Engineer: The target is a bacterial DUF433 domain-containing protein, and the binder is a nanobody.

Target: MNMNPIIKHISVNPNVCFGKPCIHGTRIWVSLILDFLANGTTIQEILEEYPQLSMEDIYAVFAYGAEMSRQRYVELPFEVVA

Starting nanobody: QVQLQESGGGLVQAGGSLRLSCAASGNIFYLLPMGWYRQAPGKERELVASIIARLYTNYADSVKGRFTISRDNAKNTVYLQMNSLKPEDTAVYYCAASDNGASLEMLTRESMYEYWGQGTQVTVSS

Co-folded model of the target and the binder:
Amino acid sequence: MNMNPIIKHISVNPNVCFGKPCIHGTRIWVSLILDFLANGTTIQEILEEYPQLSMEDIYAVFAYGAEMSRQRYVELPFEVVA
Amino acid sequence: QVQLQESGGGLVQAGGSLRLSCAASGNIFYLLPMGWYRQAPGKERELVASIIARLYTNYADSVKGRFTISRDNAKNTVYLQMNSLKPEDTAVYYCAASDNGASLEMLTRESMYEYWGQGTQVTVSS
């Protein structure tokens, strides 16, 4: 799997989201997006409620989940908080 | 700084309805988790309902089918519509909000809510 989409769209910061993977530039956990999808929420509904998110962000969440399910190390960029 | 203000409490007869409102002011992040808790005299505070955006709601078993939580993003306000009220619903109702990341599991955890209103009394007479 190409890691560029994950690194581009997903980051960590101890002061944001308790240091858990978040969509870059937001306080939205990758796990929240996965939870919504698993609970039957559609991608369209997510994008309508979170207009700061893009389809590319959703693809990155899927790519992240795929890499984690392969039990591979995923090095995420540290997001610099202004 | 986030400030939460509840309103809409009062005295109502059993079987009646009330609508609670929670207006948020300050720098609360849009679409983060919000919820309603209640505390009856001599009891522990308990979750009543919680909401993330307009995508997910959760209810205590004791209020399912009678209470509805909803959100008006334009007014930065969360509502609790309480129908078919019972005397055991008598309590102080508190609005709560979180500005930390959320998961569906964490919506039920009181410790995830950093901001609390002062409460509004709901009294249901028999």

What is the site like?

Analyst: It spans helices carrying Leu32, Asp35, Phe36 and Glu49, and loops carrying Phe18, Lys20, Arg27, Trp29 and Tyr50. Numbering is sequential along each chain, including the nanobody. Every structure and outcome here is computed, not measured.

Engineer: What happens to affinity when L55G and L104N enter the binder?

Analyst: Predicted affinity falls. Leu55 in CDR2 lies against target Phe36, Thr41, Glu45, Glu49 and Tyr50, and Leu104 in CDR3 against target Asp35, Phe36 and Asn39. The variant has no reliable pose, probably because both substitutions remove hydrophobic cover from Phe36.

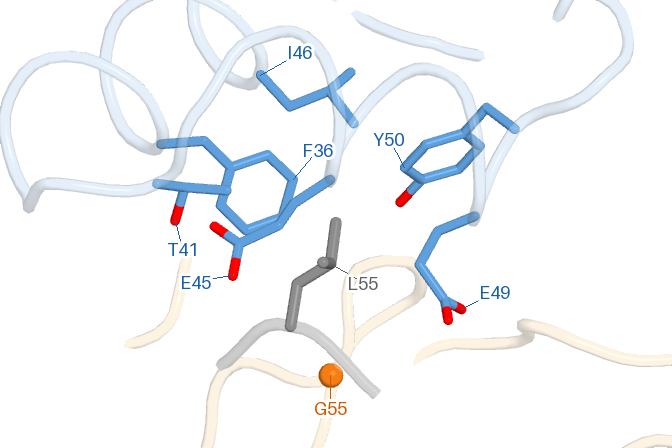
L55G overlaid on the earlier pose near Phe36 and Tyr50, with the old side chain gray, the new orange and target residues blue. Only one of the repeated predictions is pictured each time, with dashes for its possible hydrogen bonds; the text follows the consensus of the predictions, so the two can differ.

Engineer: Do L104F and E114D improve affinity?

Analyst: Yes, predicted affinity improves, and this becomes the running best. Phe104 keeps leucine's contacts, reaches target Leu32 and makes a backbone hydrogen bond to Asp35. Binder Tyr56 also gains target Phe36. Position 114 has no steady contact either way, so the larger ring is the likelier cause, though it isn't isolated.

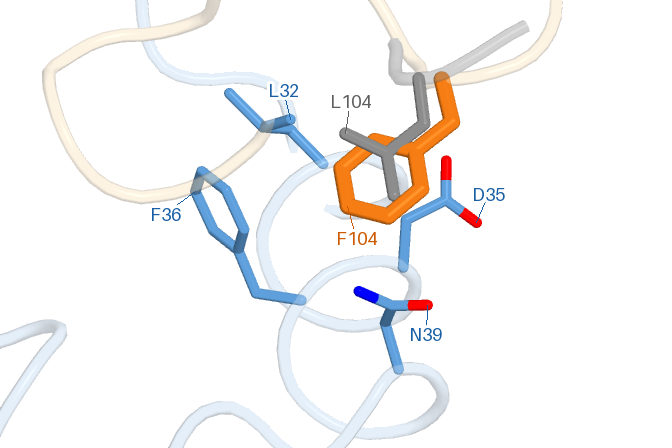
L104F with target Leu32, Asp35, Phe36 and Asn39.

Engineer: Would Y30W, L31Y and L55P be a gain or a loss?

Analyst: A large predicted loss, with no dependable pose. In CDR1, Tyr30 grazes target Glu49 and Pro51, while Leu31 rests on target Ile28 and Tyr50. Bigger rings may crowd that surface, and proline may distort CDR2 beside target Phe36.

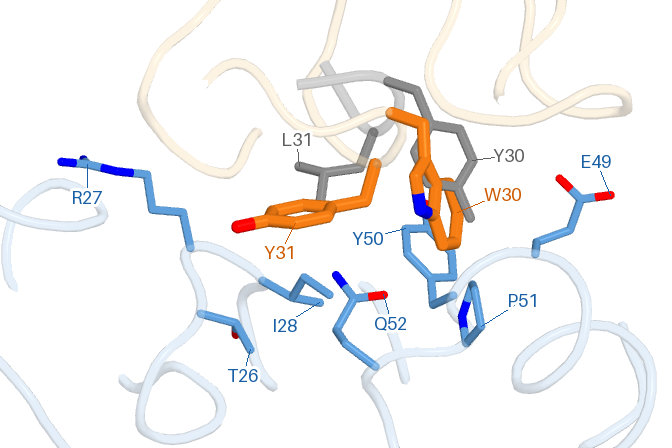
L31Y and Y30W near target Ile28, Glu49, Tyr50 and Pro51.

Engineer: Do I52L, A53I and S103I weaken or strengthen the grip?

Analyst: They greatly weaken the modelled grip, leaving the pose uncertain. Binder Ile52 sits on target Leu32 and Phe36, Ala53 on target Glu49 and Tyr50, and Ser103 skims the Trp29 to Asp35 stretch. Branched bulk may not fit where the small residues sit.

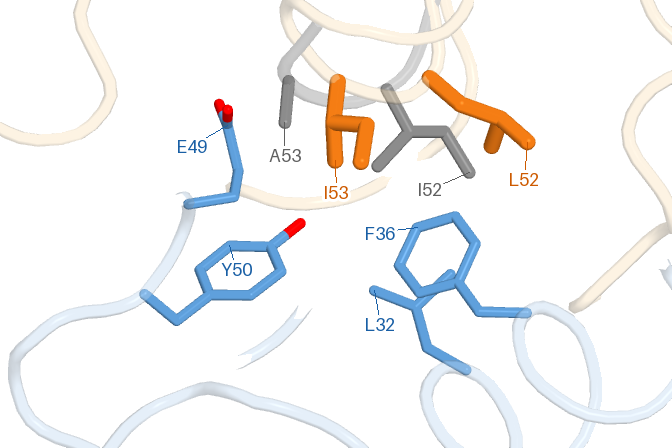
A53I and I52L with target Leu32, Phe36, Glu49 and Tyr50.

Engineer: Estimate whether R54T improves, impairs or maintains binding.

Analyst: It likely maintains binding, so the running best stands. Arg54 in CDR2 forms a salt bridge with target Glu49. Threonine trades that for a hydrogen bond while keeping the backbone bond and packing, which suggests the charge is dispensable.

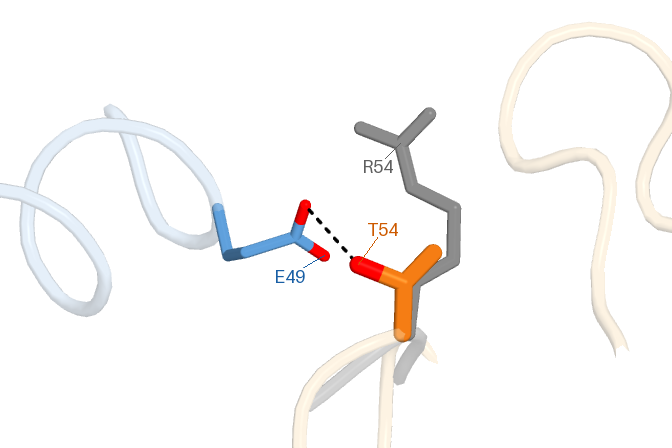
R54T beside target Glu49.

Engineer: How does Y56L affect the bound state?

Analyst: The modelled bound state is destabilised. Leucine touches target Phe36 and Asn39 just as Tyr56 does, but binder Phe104 loses Phe36. The tyrosine may help organise the neighbouring aromatic packing.

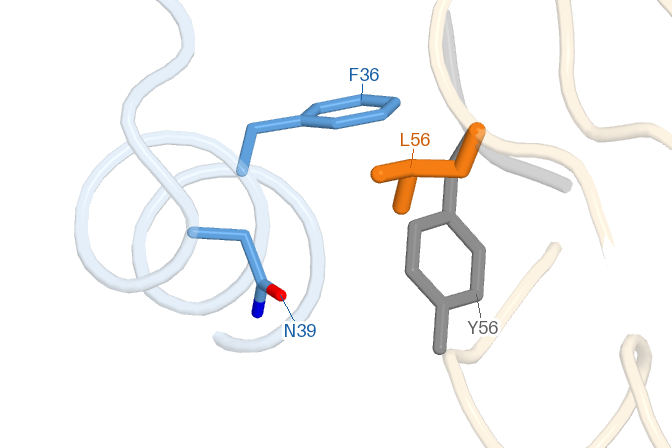
Y56L with target Phe36 and Asn39.

Engineer: What happens to affinity with L55N and F104Y?

Analyst: Predicted affinity falls sharply, and no convincing pose emerges. Both original side chains cover target Phe36. An amide at 55 and a hydroxyl at 104 plausibly bury polar groups without partners, though their effects can't be separated.

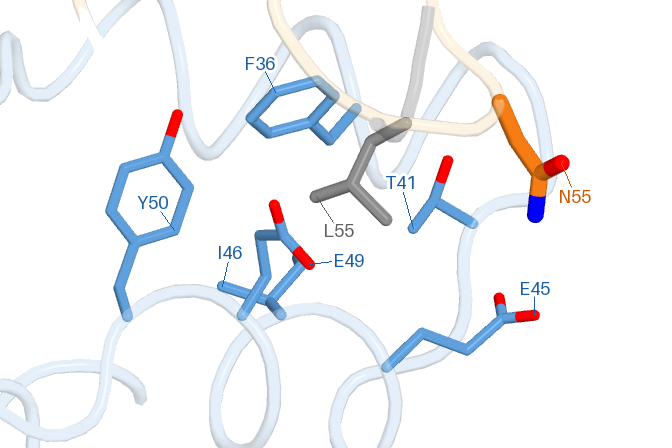
L55N overlaid on the earlier pose near target Phe36, Thr41 and Tyr50.

Engineer: Is affinity better with N100W, G101W and F104K?

Analyst: No, predicted affinity drops steeply, with no trustworthy pose. In CDR3, Asn100 meets target Val16 and Phe18, and Gly101 brushes target Arg27 and Trp29. Tryptophans may overfill that space, while lysine puts charge where Phe104 covers target Leu32 and Phe36.

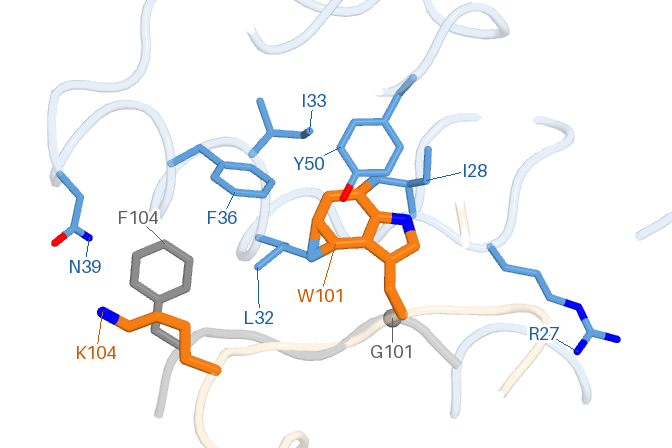
G101W and F104K near target Arg27, Leu32, Phe36 and Asn39.

Engineer: Are F29Y, G101V and A102E a gain or a loss?

Analyst: A predicted gain, giving a new running best. Ala102 hardly touches the target, whereas Glu102 forms a salt bridge with Lys20, lies against Trp29 and hydrogen-bonds with Ser31 and the Leu32 backbone. Binder Tyr29 keeps target Arg27, Val101 makes little contact, and Tyr30 gains target Tyr50 and Gln52. Glutamate looks the likeliest contributor.

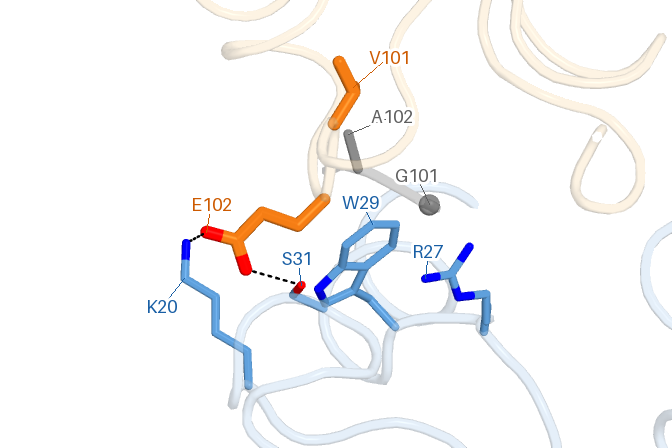
A102E and G101V with target Lys20, Arg27, Trp29 and Ser31.

Engineer: What do I52R, R54Q and L55K do to the grip?

Analyst: They weaken the predicted grip severely, and the pose is unresolved. Glutamine gives up the salt bridge to target Glu49, but so does the tolerated threonine. More probably, charges replacing Ile52 and Leu55 suit the hydrophobic patch of target Leu32, Phe36 and Ile46 poorly, despite the acids nearby.

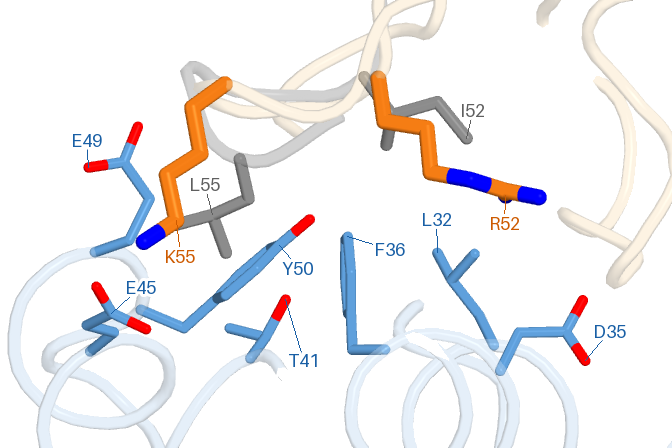
L55K and I52R overlaid on the earlier pose near target Leu32, Phe36 and Glu49.

Engineer: Estimate the effect of Y56L on the current running best.

Analyst: It likely impairs binding heavily. Leucine keeps target Asn39 and adds Phe36, yet binder Tyr30 loses its hydrogen bond to the target's Glu49 backbone and its contact with Pro51, and Ala53 loses target Tyr50. Again the damage appears elsewhere, suggesting that Tyr56 helps position the loops.

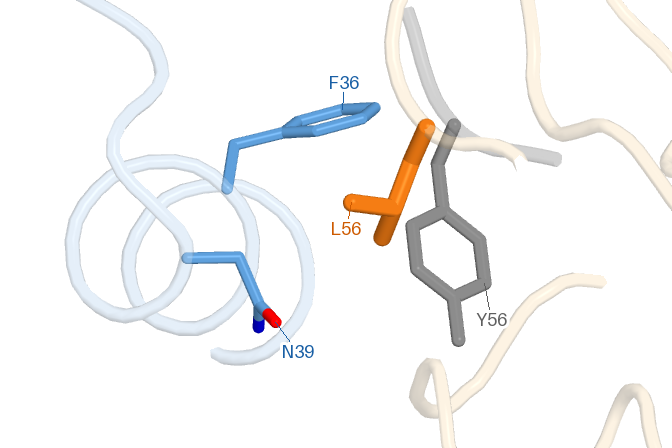
Y56L beside target Phe36 and Asn39.

Engineer: How would you characterise the bound state with L31R, R54L and E102D?

Analyst: Essentially unaltered in the prediction, so they aren't kept. The salt bridge to target Glu49 moves from binder position 54 to 31, and Leu54 retains the backbone bond. Asp102 still pairs with target Lys20 but loses a hydrogen bond to Ser31. Gains and losses may cancel.

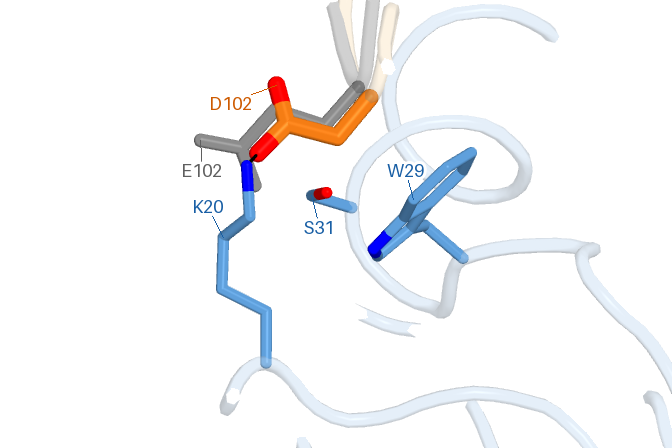
E102D with target Lys20, Trp29 and Ser31.

Engineer: What happens to affinity with V101G?

Analyst: Predicted affinity rises, and the restored glycine enters the running best. Both residues only graze target Trp29, glycine also brushes Leu32, and binder Glu102 loses a hydrogen bond to target Ser31. The contacts don't explain the gain; glycine may let CDR3 bend more comfortably.

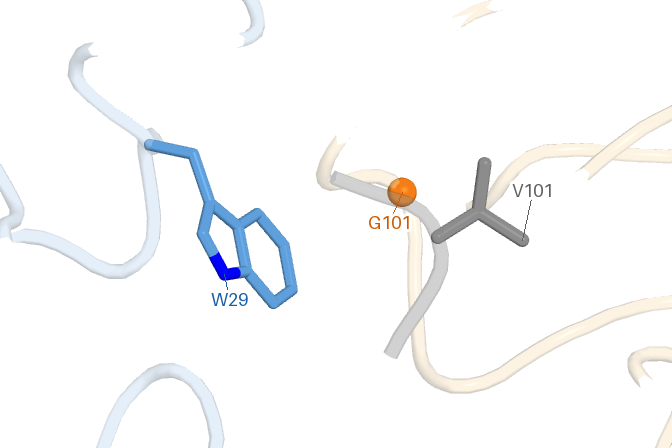
V101G beside target Trp29.

Engineer: Does E102A improve affinity?

Analyst: No, predicted affinity drops. Alanine gives up the salt bridge to target Lys20 and the backbone bonds with Ser31 and Leu32. Binder Ser103 and Met106 pick up target Trp29, apparently too little to compensate. Glutamate is contributing in this setting.

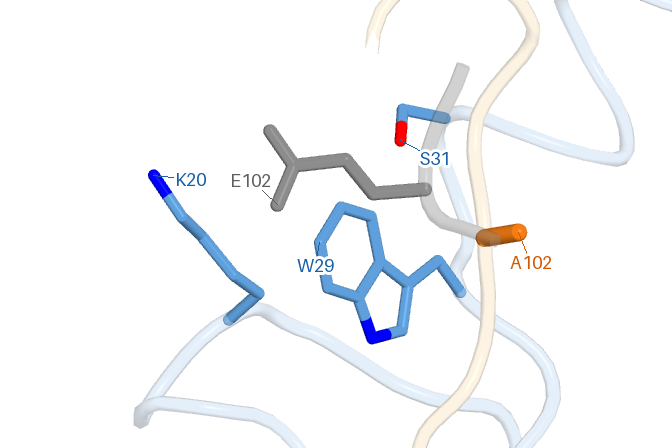
E102A with target Lys20, Trp29 and Ser31.

Engineer: Would L55M be a gain or a loss?

Analyst: A large predicted loss. Methionine keeps most of leucine's contacts but misses target Thr41, and binder Tyr30 loses its hold on target Glu49, Tyr50 and Pro51. Hydrophobicity alone seems insufficient, and leucine's branched shape probably matters.

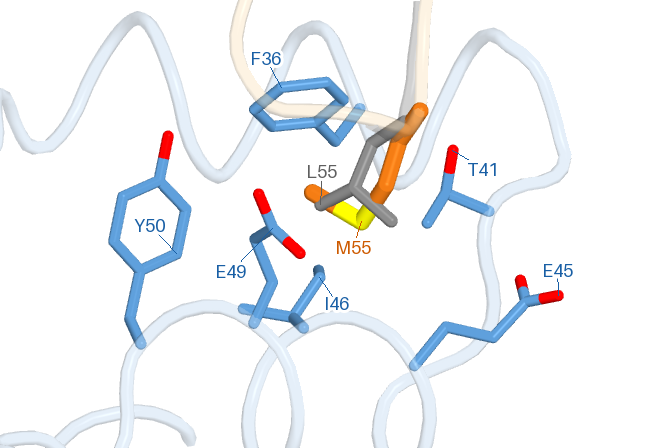
L55M among target Phe36, Thr41, Ile46 and Tyr50.

Engineer: Do E102A, S103N and M106Y weaken or strengthen the grip?

Analyst: They strengthen the modelled grip and form the new running best. Ala102 again surrenders the salt bridge, but Tyr106 hydrogen-bonds to target Lys20 and lies against Trp29, where methionine has no steady contact. Asn103 goes from skimming target Asp35 to packing against Trp29, Ser31 and Leu32, with a hydrogen bond to Ser31. Binder Asn100 adds bonds to target Cys17 and Trp29, although CDR2 sheds some packing. Since E102A alone is unfavourable, the other substitutions together appear to take over glutamate's role.

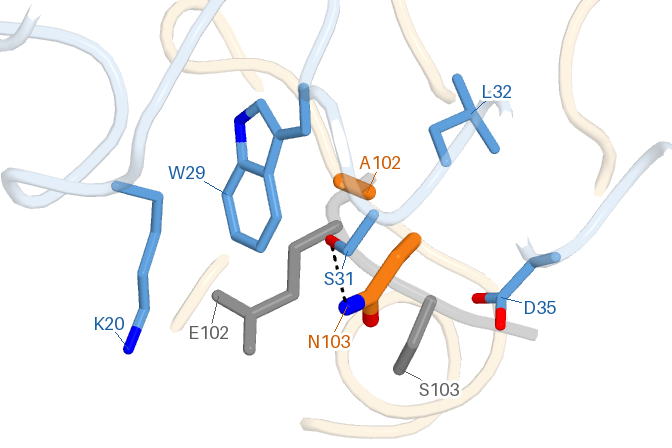
E102A and S103N with target Lys20, Trp29, Ser31 and Leu32.

Engineer: Estimate how L31R, E105N and Y106F affect binding.

Analyst: They likely impair it, so the running best stays. Phe106 still rests on target Lys20 and Trp29 but lacks the hydroxyl that bonds to the lysine. Arg31 adds a salt bridge to target Glu49, and position 105 loses a faint contact with Asp35. The missing hydroxyl is a plausible cause, though not isolated.

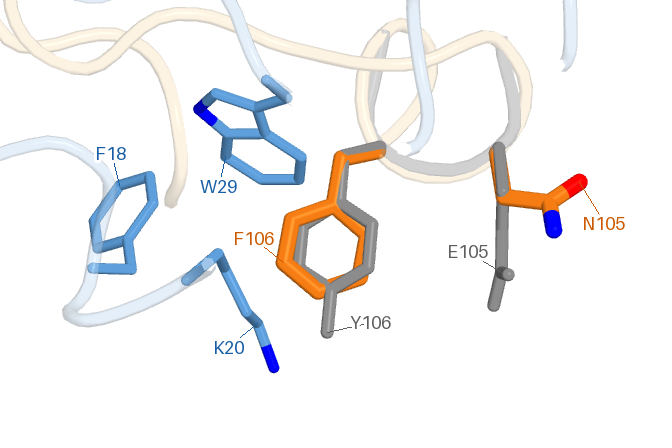
Y106F and E105N near target Phe18, Lys20 and Trp29.

Engineer: What is the impact of Y29V on the bound state?

Analyst: The modelled bound state is about as stable, and tyrosine stays. Valine loses the ring's contact with target Arg27, so that packing seems to contribute little.

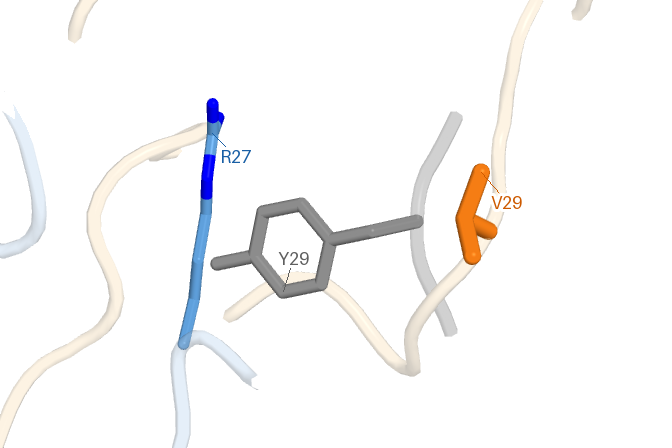
Y29V beside target Arg27.

Engineer: Which design is best overall?

Analyst: The one carrying F29Y, S103N, L104F, M106Y and E114D. It is predicted to bind far better than the start, with a confidently modelled interface.

Final nanobody: QVQLQESGGGLVQAGGSLRLSCAASGNIYYLLPMGWYRQAPGKERELVASIIARLYTNYADSVKGRFTISRDNAKNTVYLQMNSLKPEDTAVYYCAASDNGANFEYLTRESMYDYWGQGTQVTVSS

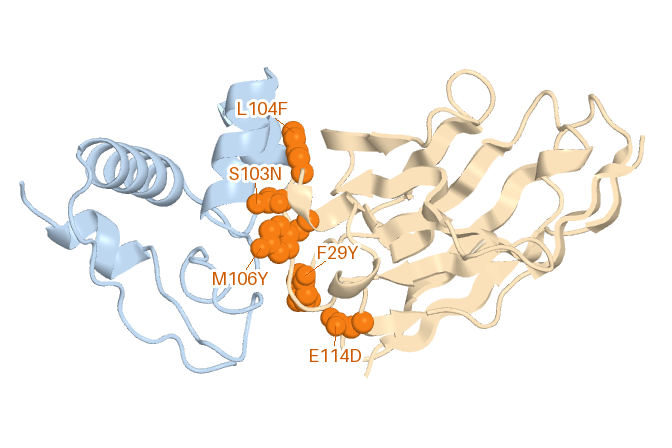
The final complex, with the target pale blue, the binder pale orange and side chains that differ from the start as orange spheres.

Engineer: What does this target want from a binder?

Analyst: The predictions favour closely fitted hydrophobic cover over target Leu32 and Phe36, from binder Ile52, Leu55 and Phe104, with tyrosine retained at 56. Around target Lys20, Trp29 and Ser31, they favour side chains that both pack and hydrogen-bond: Asn103 with Tyr106 or, less effectively, Glu102. Binder Asn100 holds the target's Cys17 loop, while Tyr30, Leu31 and Ala53 line the Glu49 to Pro51 stretch. Glycine is preferred at 101, and positions 29 and 54 look tolerant.

They disfavour leucine at 56, methionine at 55, and combinations that put charge or polarity on the hydrophobic patch or bulk at 53 and 101.